Client: The target is the RNA-binding protein KhpA: MTETNLETLIRTLVTPLVKHPDAVRITESETDRYHRYVLDVHPADVGRVIGRQGHVASALRTVVEGMRSKRPNSKKVRLVINDHRH

The starting nanobody, numbered sequentially along its chain, is: QVQLVESGGGLVQAGGSLRLSCAASGRTSSILLTGWYRQAPGKQRELVAAIASNGRTSYGDFVKGRFTISRGNAKNTVYLQMNSLSVEDTAVYYCAALDLRLLLLGGPVEGGFHYWGQGTQVTVSS

Modelled complex:
């Protein structure tokens, strides 16, 4: 399995934050406007990844979304943290 | 509680190489990720490379295999080996660190990182 540069980064940041690292899943999808990375963690770990007042989630998004290419045709990157509340 | 000091910048001809160093001091045992960012005048800051405490590395798309991030034997110094430099690589290069303890406590971040160095200038001439 080939893991993308951003998938590797996300996994590296999240693994030490969670109690169930084997449940970490990162799914890529692409829309017309965005290259999306959807992060799924064990339900018991959702609060750890979001953090108090969303501080952990905010830091994760800032780092990951800042990795986008400056090239004119590159899509913006978006990190979606699946909180299972739909 | 952590200080980061960059060194190794300077003037280099296109096609040349430079090796940047980032020395960390203070309470470094909880640092999860150390990275290099760069910012050219009038442009947004962009991530160049990052190395995690477990040794995993990540690179910005523009690197295209030209740069390598690594950690020294003492583990308190992170290096960025930059090869095949071009004028487009001219920028101030910053070392930054993400602290696991501060992340869990909700400590404030800038650009996603808790600590930043003062930067080192890299200038590539044609």
């Amino acid at each position: 399995m080939t893991e993308t540069n951003l998938e590797t980064l996300i996994r590296t940041l999240v693994t030490p934050l969670v109690k169930h690292p084997d449940a970490v899943r990162i799914t890529e999808s692409e829309t017309d406007r965005y290259h999306r990375y959807v992060l799924d963690v064990h339900p018991a770990d959702v609060g750890r990844v979001i953090g108090r007042q969303g501080h952990v989630a905010s830091a994760l998004r800032t780092v990951v979304e800042g990795m986008r290419s400056k090239r004119p045709n590159s899509k913006k990157v978006r990190l979606v943290i699946n909180d299972h509340r739909h | 509680q952590v200080q980061l000091v960059e060194s190794g910048g300077g003037l280099v001809q296109a096609g040349g190489s430079l090796r940047l160093s980032c020395a960390a001091s203070g309470r470094t045992s909880s640092i999860l990720l150390t990275g290099w960012y760069r910012q050219a005048p009038g442009k947004q800051r962009e991530l160049v490379a990052a190395i995690a405490s477990n040794g995993r590395t990540s690179y910005g798309d523009f690197v295209k295999g030209r740069f390598t991030i690594s950690r020294g034997n003492a583990k308190n110094t992170v290096y960025l080996q930059m090869n095949s430099l071009s004028v487009e690589d001219t920028a101030v290069y910053y070392c930054a660190a993400l602290d696991l303890r501060l992340l869990l406590l909700g400590g404030p971040v800038e650009g996603g990182f808790h600590y930043w160095g003062q930067g080192t200038q890299v200038t590539v001439s044609s």

Consultant: Every structure and every effect on binding here is a computed estimate, plausible but unmeasured.

Client: Binder S58, in CDR2, rests against target L9. Judge the S58→A variant: does predicted binding drop?

Consultant: No, it holds steady. The alanine only grazes target L9, and the serine hydroxyl seems to add little in this setting. The starting design remains the template, the best design so far and the base for each new variant.

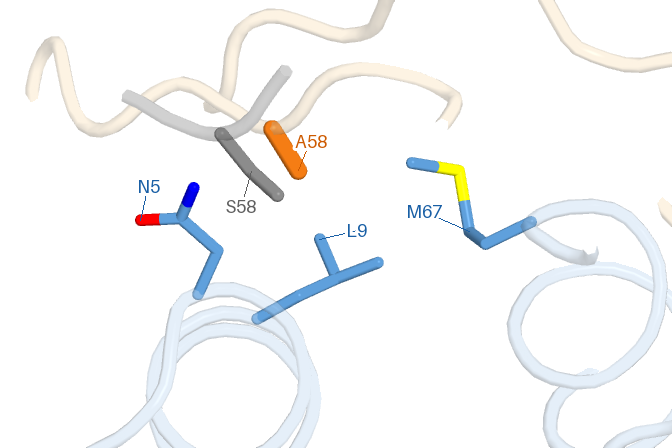
S58→A near target N5, L9 and M67, with the old side chain gray, the new one orange and target residues blue. In every panel, a dashed line is a polar contact in that particular model; a bond that most other predictions lack is treated as absent in the text.

Client: Binder R56, in CDR2, brushes target T8 and T12. I'm curious whether R56→V is expected to hold the target more firmly than the template does.

Consultant: Yes, more firmly. The valine settles against target T8, while binder L47 gains contact with target G66, and binder L100 with target P16. A compact nonpolar group probably suits this helix surface better than a long, charged one. R56→V enters the template.

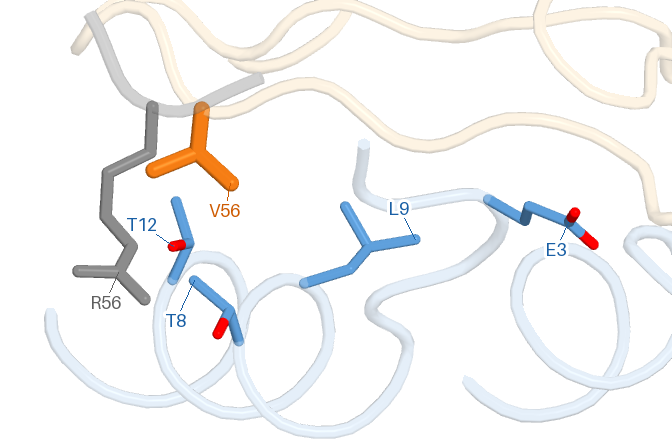
R56→V beside target E3, T8, L9 and T12.

Client: Binder A50, in CDR2, just reaches target M67. Which better describes A50→L in the predictions: a stronger binder than the template, or a weaker one?

Consultant: Neither; predicted binding is about equivalent. The leucine lies against target L9 and M67, but the added hydrophobic contact brings no clear benefit. The template keeps A50.

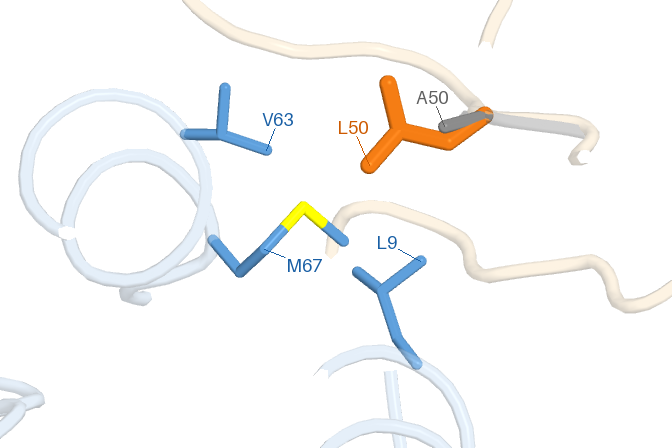
A50→L with target L9, V63 and M67.

Client: Binder L33, in CDR1, sits against target L13. Judge the L33→E variant: does modelled binding drop?

Consultant: Yes, it drops sharply. The nanobody can no longer be placed reliably on the target, so there are no new contacts to describe. Burying a carboxylate against a leucine is costly, which likely explains the loss. Binder L33 stays.

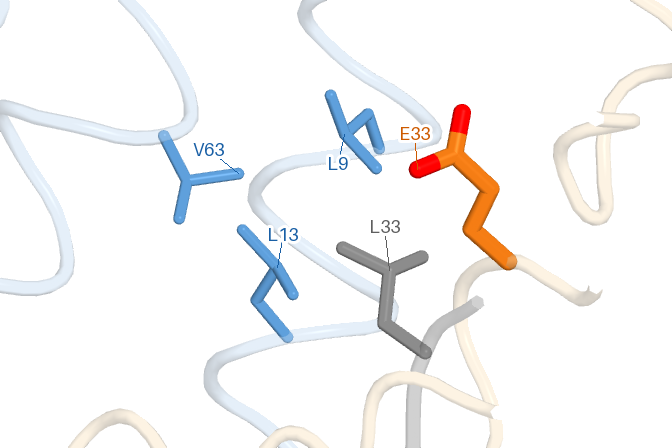
L33→E with target L9, L13 and V63.

Client: Binder Y59, in CDR2, lightly touches target T2, T4 and M67. Do the predictions have Y59→F gripping more firmly than the template?

Consultant: No, about as firmly. The phenylalanine leans on target T2, near the start of that chain. The tyrosine hydroxyl appears dispensable at this stage, but removing it offers no advantage, so the template keeps Y59.

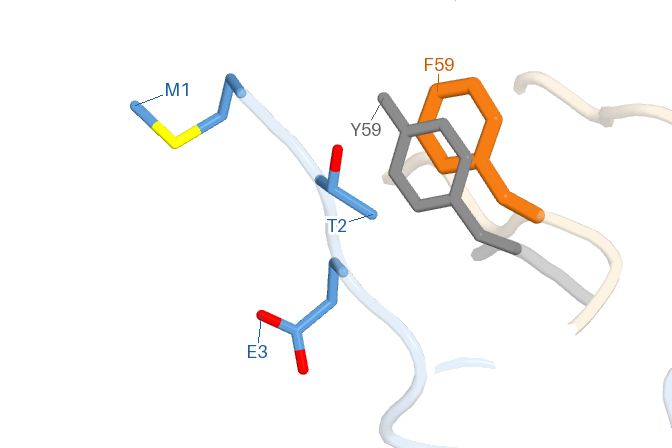
Y59→F near target M1, T2 and E3.

Client: In the current template, binder S58 contacts both target L9 and M67. Is S58→A on this background a stronger predicted binder, or a weaker one?

Consultant: A stronger one, and it becomes the template. The alanine keeps the contact with target M67, and a methyl group may suit that nonpolar neighbor better than a hydroxyl does. The same replacement is neutral without R56→V, so its value apparently depends on how the neighboring residue seats CDR2.

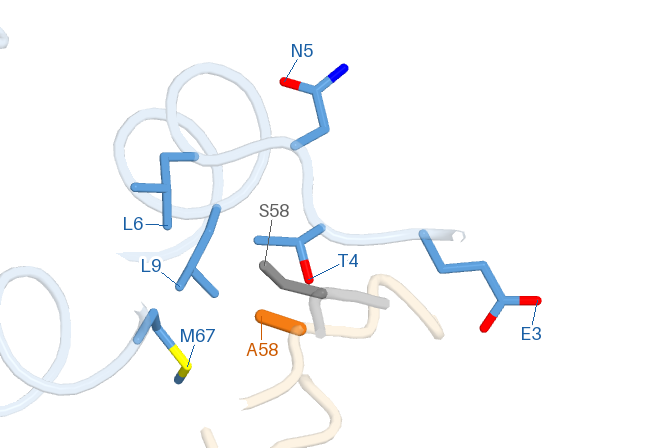
S58→A among target T4, N5, L6, L9 and M67.

Client: Binder L104, in CDR3, lies against target L17. Judge the L104→R variant: does computed binding drop?

Consultant: No, it climbs. The arginine donates a hydrogen bond to the backbone of target P16. Binder L100 now meets target L17, and binder D61, in the framework, hydrogen-bonds to the backbones of target M67 and S69. The arginine plausibly anchors the loop while L100 covers the hydrophobic spot. The template takes L104→R.

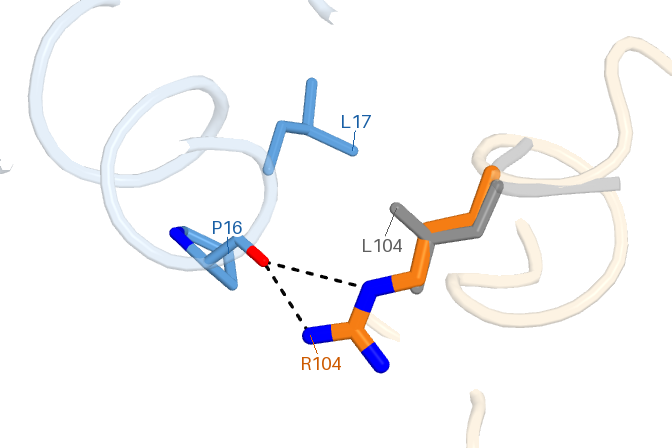
L104→R beside target P16 and L17.

Client: Binder G112, in CDR3, skims target A59, T62 and V63. I'm curious whether G112→S is predicted to bind more firmly than the template.

Consultant: No, less firmly. The serine presses on target T62, but binder L33 loses target V63, and binder D61 loses its backbone bond to target M67 and its contact with R68. Even a small side chain may nudge the nanobody away from this helix. The template is unchanged.

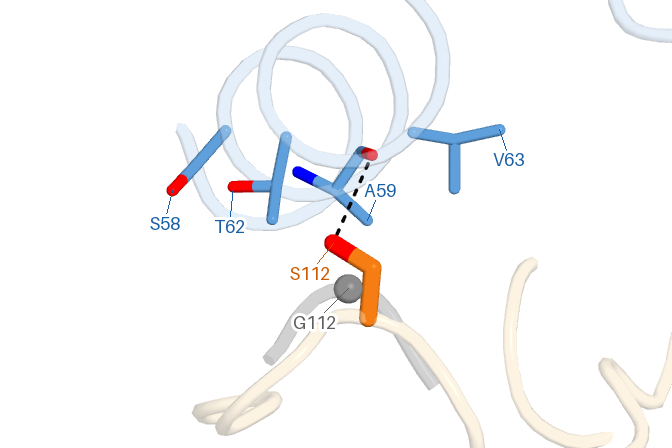
G112→S with target S58, A59, T62 and V63.

Client: Take the same glycine, close to target A59, T62 and V63. Which describes G112→Q as modelled: stronger than the template, or weaker?

Consultant: Much weaker. The glutamine makes only glancing contact with target T62. Binder L47 parts from target G66, and the backbone bond between binder D61 and target M67 is again missing. There is probably too little room for a long polar side chain, and the replacement is dropped.

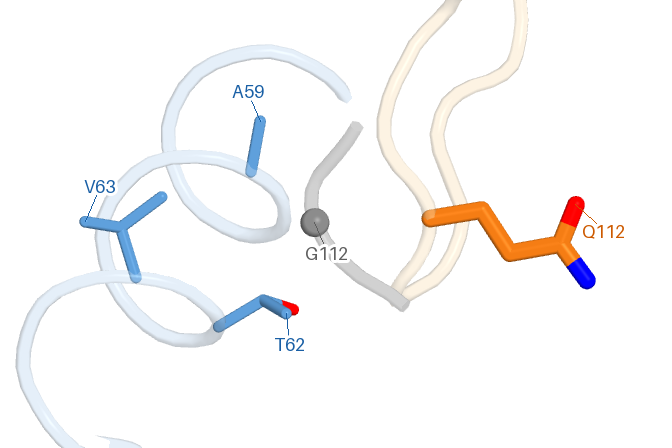
G112→Q with target A59, T62 and V63.

Client: Judge G112→V, at that same lightly touching position: does expected binding drop?

Consultant: Yes, steeply. The valine contacts target T62 and V63, yet binder L33 loses target V63, binder L47 loses target G66, and binder D61 loses a hydrogen bond to target S74. Since polar and nonpolar replacements both suffer, the position likely needs glycine's small size or backbone freedom. G112 stays in the template.

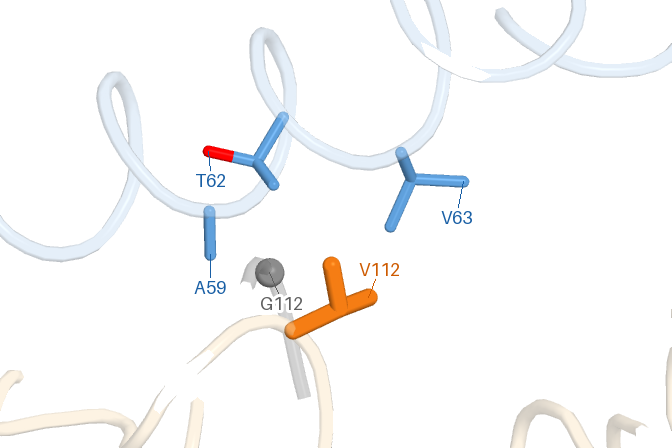
G112→V with target A59, T62 and V63.

Client: Binder V56 rests on target T8. Does V56→S leave the target more firmly bound than the template does, as predicted?

Consultant: No, far less firmly. The serine only brushes target T4, T8 and T12. Binder D61 also loses its bonds to the backbones of target M67 and S69, along with its contact with R68. Nonpolar bulk here may help seat the nearby framework, and the template keeps its valine.

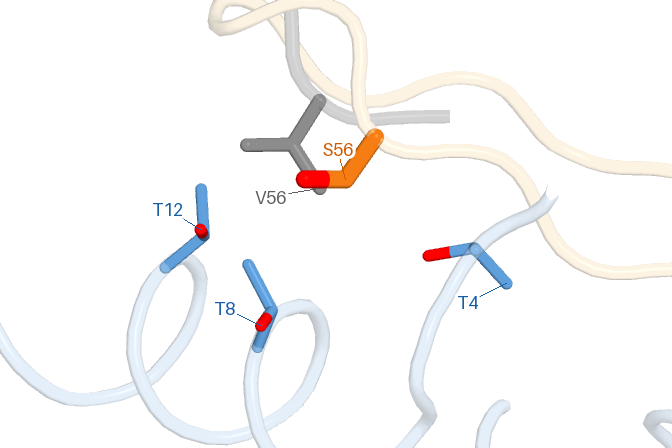
Binder V56→S near target T4, T8 and T12.

Client: Binder G107, in CDR3, has a faint contact with target H55. Is G107→V computed to be a stronger binder than the template, or a weaker one?

Consultant: A stronger binder. The valine still hardly reaches target H55, so the contacts don't explain the gain. Replacing a flexible glycine might steady the loop, though that is conjecture. G107→V joins the template.

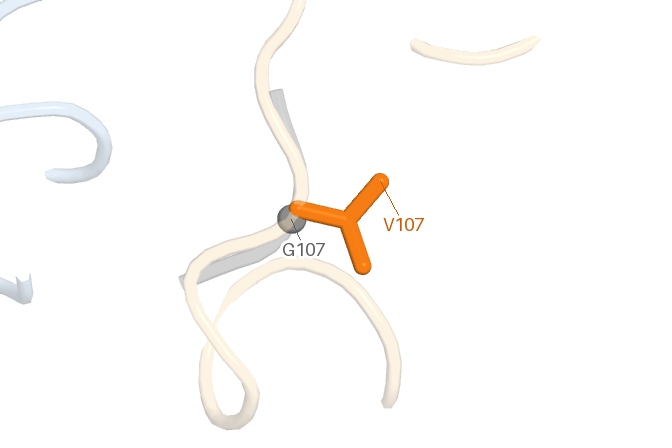
G107→V, with no target residue close enough to be drawn.

Client: Binder A58 now nestles against target L9 and M67. Judge the A58→L variant: does predicted binding drop?

Consultant: Yes, it drops. The leucine keeps target M67 but not L9, and the nanobody shifts position. Binder L33 and L47 both lose target V63, and L47 also loses target G66. The space seems too tight for leucine, however suitable its chemistry, so alanine stays.

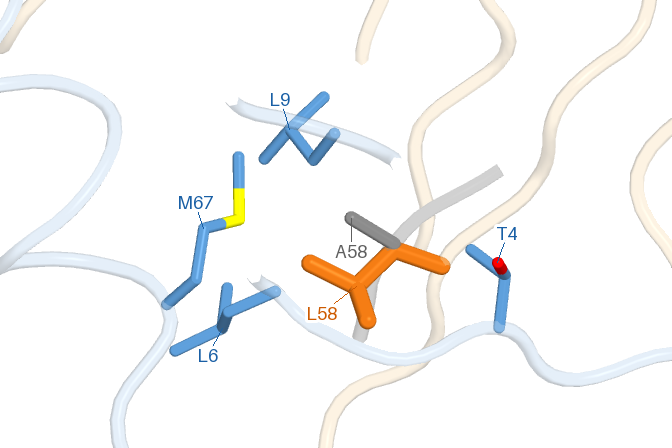
A58→L among target T4, L6, L9 and M67.

Client: Returning to binder V56 and its contact with target T8, I'm curious whether V56→F gives a firmer modelled grip than the template.

Consultant: No, about the same. The ring spreads across target T4, T8 and L9. The site evidently has room for a large hydrophobic group, but valine may already supply what is useful. The template is unchanged.

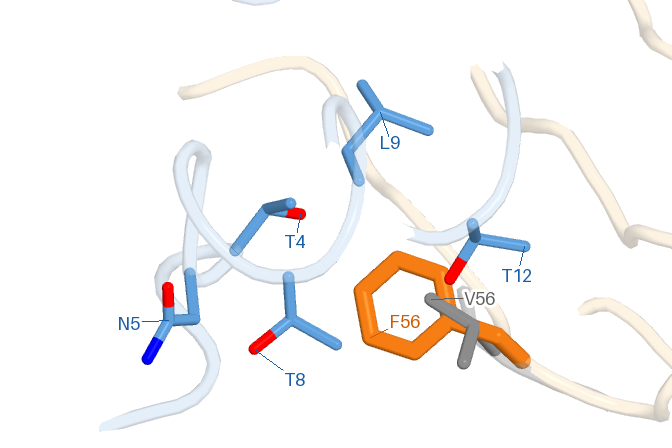
Binder V56→F with target T4, N5, T8, L9 and T12.

Client: V56→R puts the starting arginine back in place of that binder valine on target T8. Is the prediction stronger than for the template, or weaker?

Consultant: Far weaker. The arginine does lie against target T8, but binder D61 loses its hydrogen bonds to the backbones of target M67 and S69. As with serine, a polar side chain here seems to unsettle the framework contacts, so reaching T8 is not enough. Valine stays.

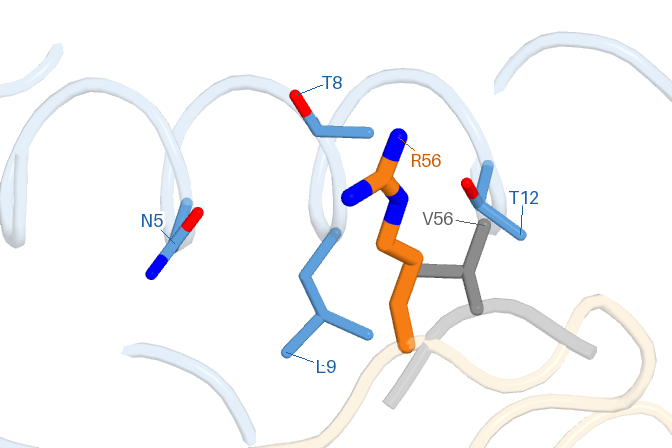
Binder V56→R with target N5, T8, L9 and T12.

Client: Binder L100, in CDR3, covers target P16 and L17. Judge the L100→R variant: does computed binding drop?

Consultant: Yes, it drops. The arginine keeps target P16 but gives up L17, and binder L32 loses its own contact with target P16. Unlike binder position 104, this one probably needs to supply nonpolar surface to the patch. The template keeps L100.

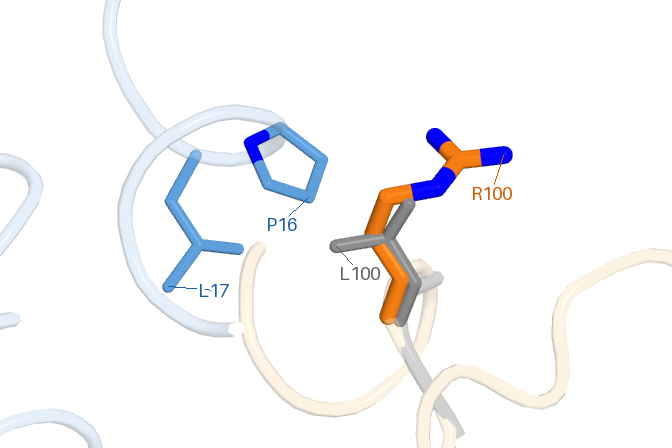
L100→R beside target P16 and L17.

Client: With binder V56 still against target T8, is V56→L expected to bind more firmly than the template?

Consultant: No, just about as firmly. The leucine reaches target T8, L9 and T12. Like phenylalanine, it widens the contact without a clear gain, suggesting that nonpolar character matters more here than extra size. The template keeps valine.

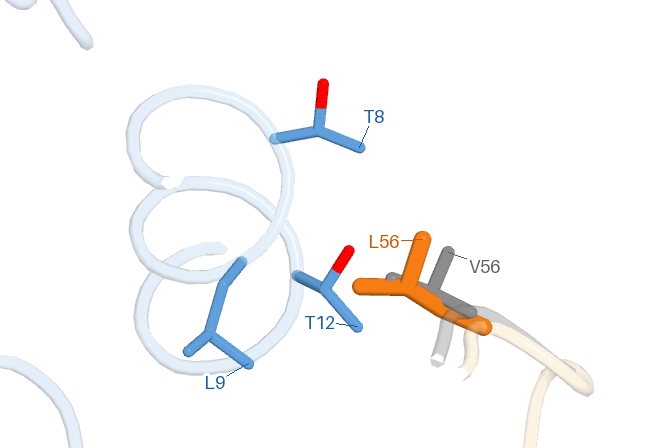
Binder V56→L with target T8, L9 and T12.

Client: Which design comes out best overall?

Consultant: The one carrying R56→V + S58→A + L104→R + G107→V. It is predicted to bind far better than the start, with a confidently modelled interface. Its sequence is: QVQLVESGGGLVQAGGSLRLSCAASGRTSSILLTGWYRQAPGKQRELVAAIASNGVTAYGDFVKGRFTISRGNAKNTVYLQMNSLSVEDTAVYYCAALDLRLLRLGVPVEGGFHYWGQGTQVTVSS

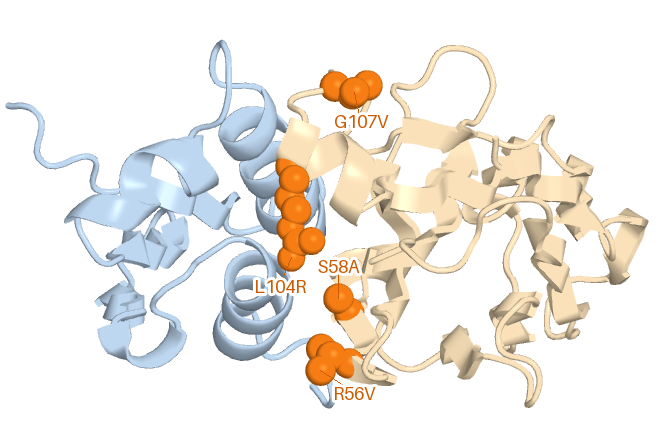
The whole final complex, with the target pale blue, the binder pale orange and the side chains that differ from the start as orange spheres.

Client: What does this target want from a binder?

Consultant: The predictions favor nonpolar cover for its helices. Binder L32 and L33 share target L13, binder L100 and L103 share target L17, and binder L33, L47 and F113 gather around target V63. In CDR2, position 56 does best with a hydrophobic side chain against target T8, whether valine, leucine or phenylalanine. Binder position 58 favors a small alanine against target L9 and M67.

Polar contacts complete the modelled interface. Binder R104 bonds to the backbone of target P16, binder D61 bonds to target M67, S69 and S74, and binder E46 forms a salt bridge with target R71. No variant replaces those acidic residues, but D61's contacts often lapse when predicted binding falls. In CDR3, valine is favored at 107, for unclear reasons, and glycine at 112.

On the binder, the predictions argue against glutamate at 33, arginine at 100, serine or arginine at 56, a bulky leucine at 58, and added side chains at 112. They favor replacements that preserve the seating of the whole nanobody over those that gain a local contact at its expense.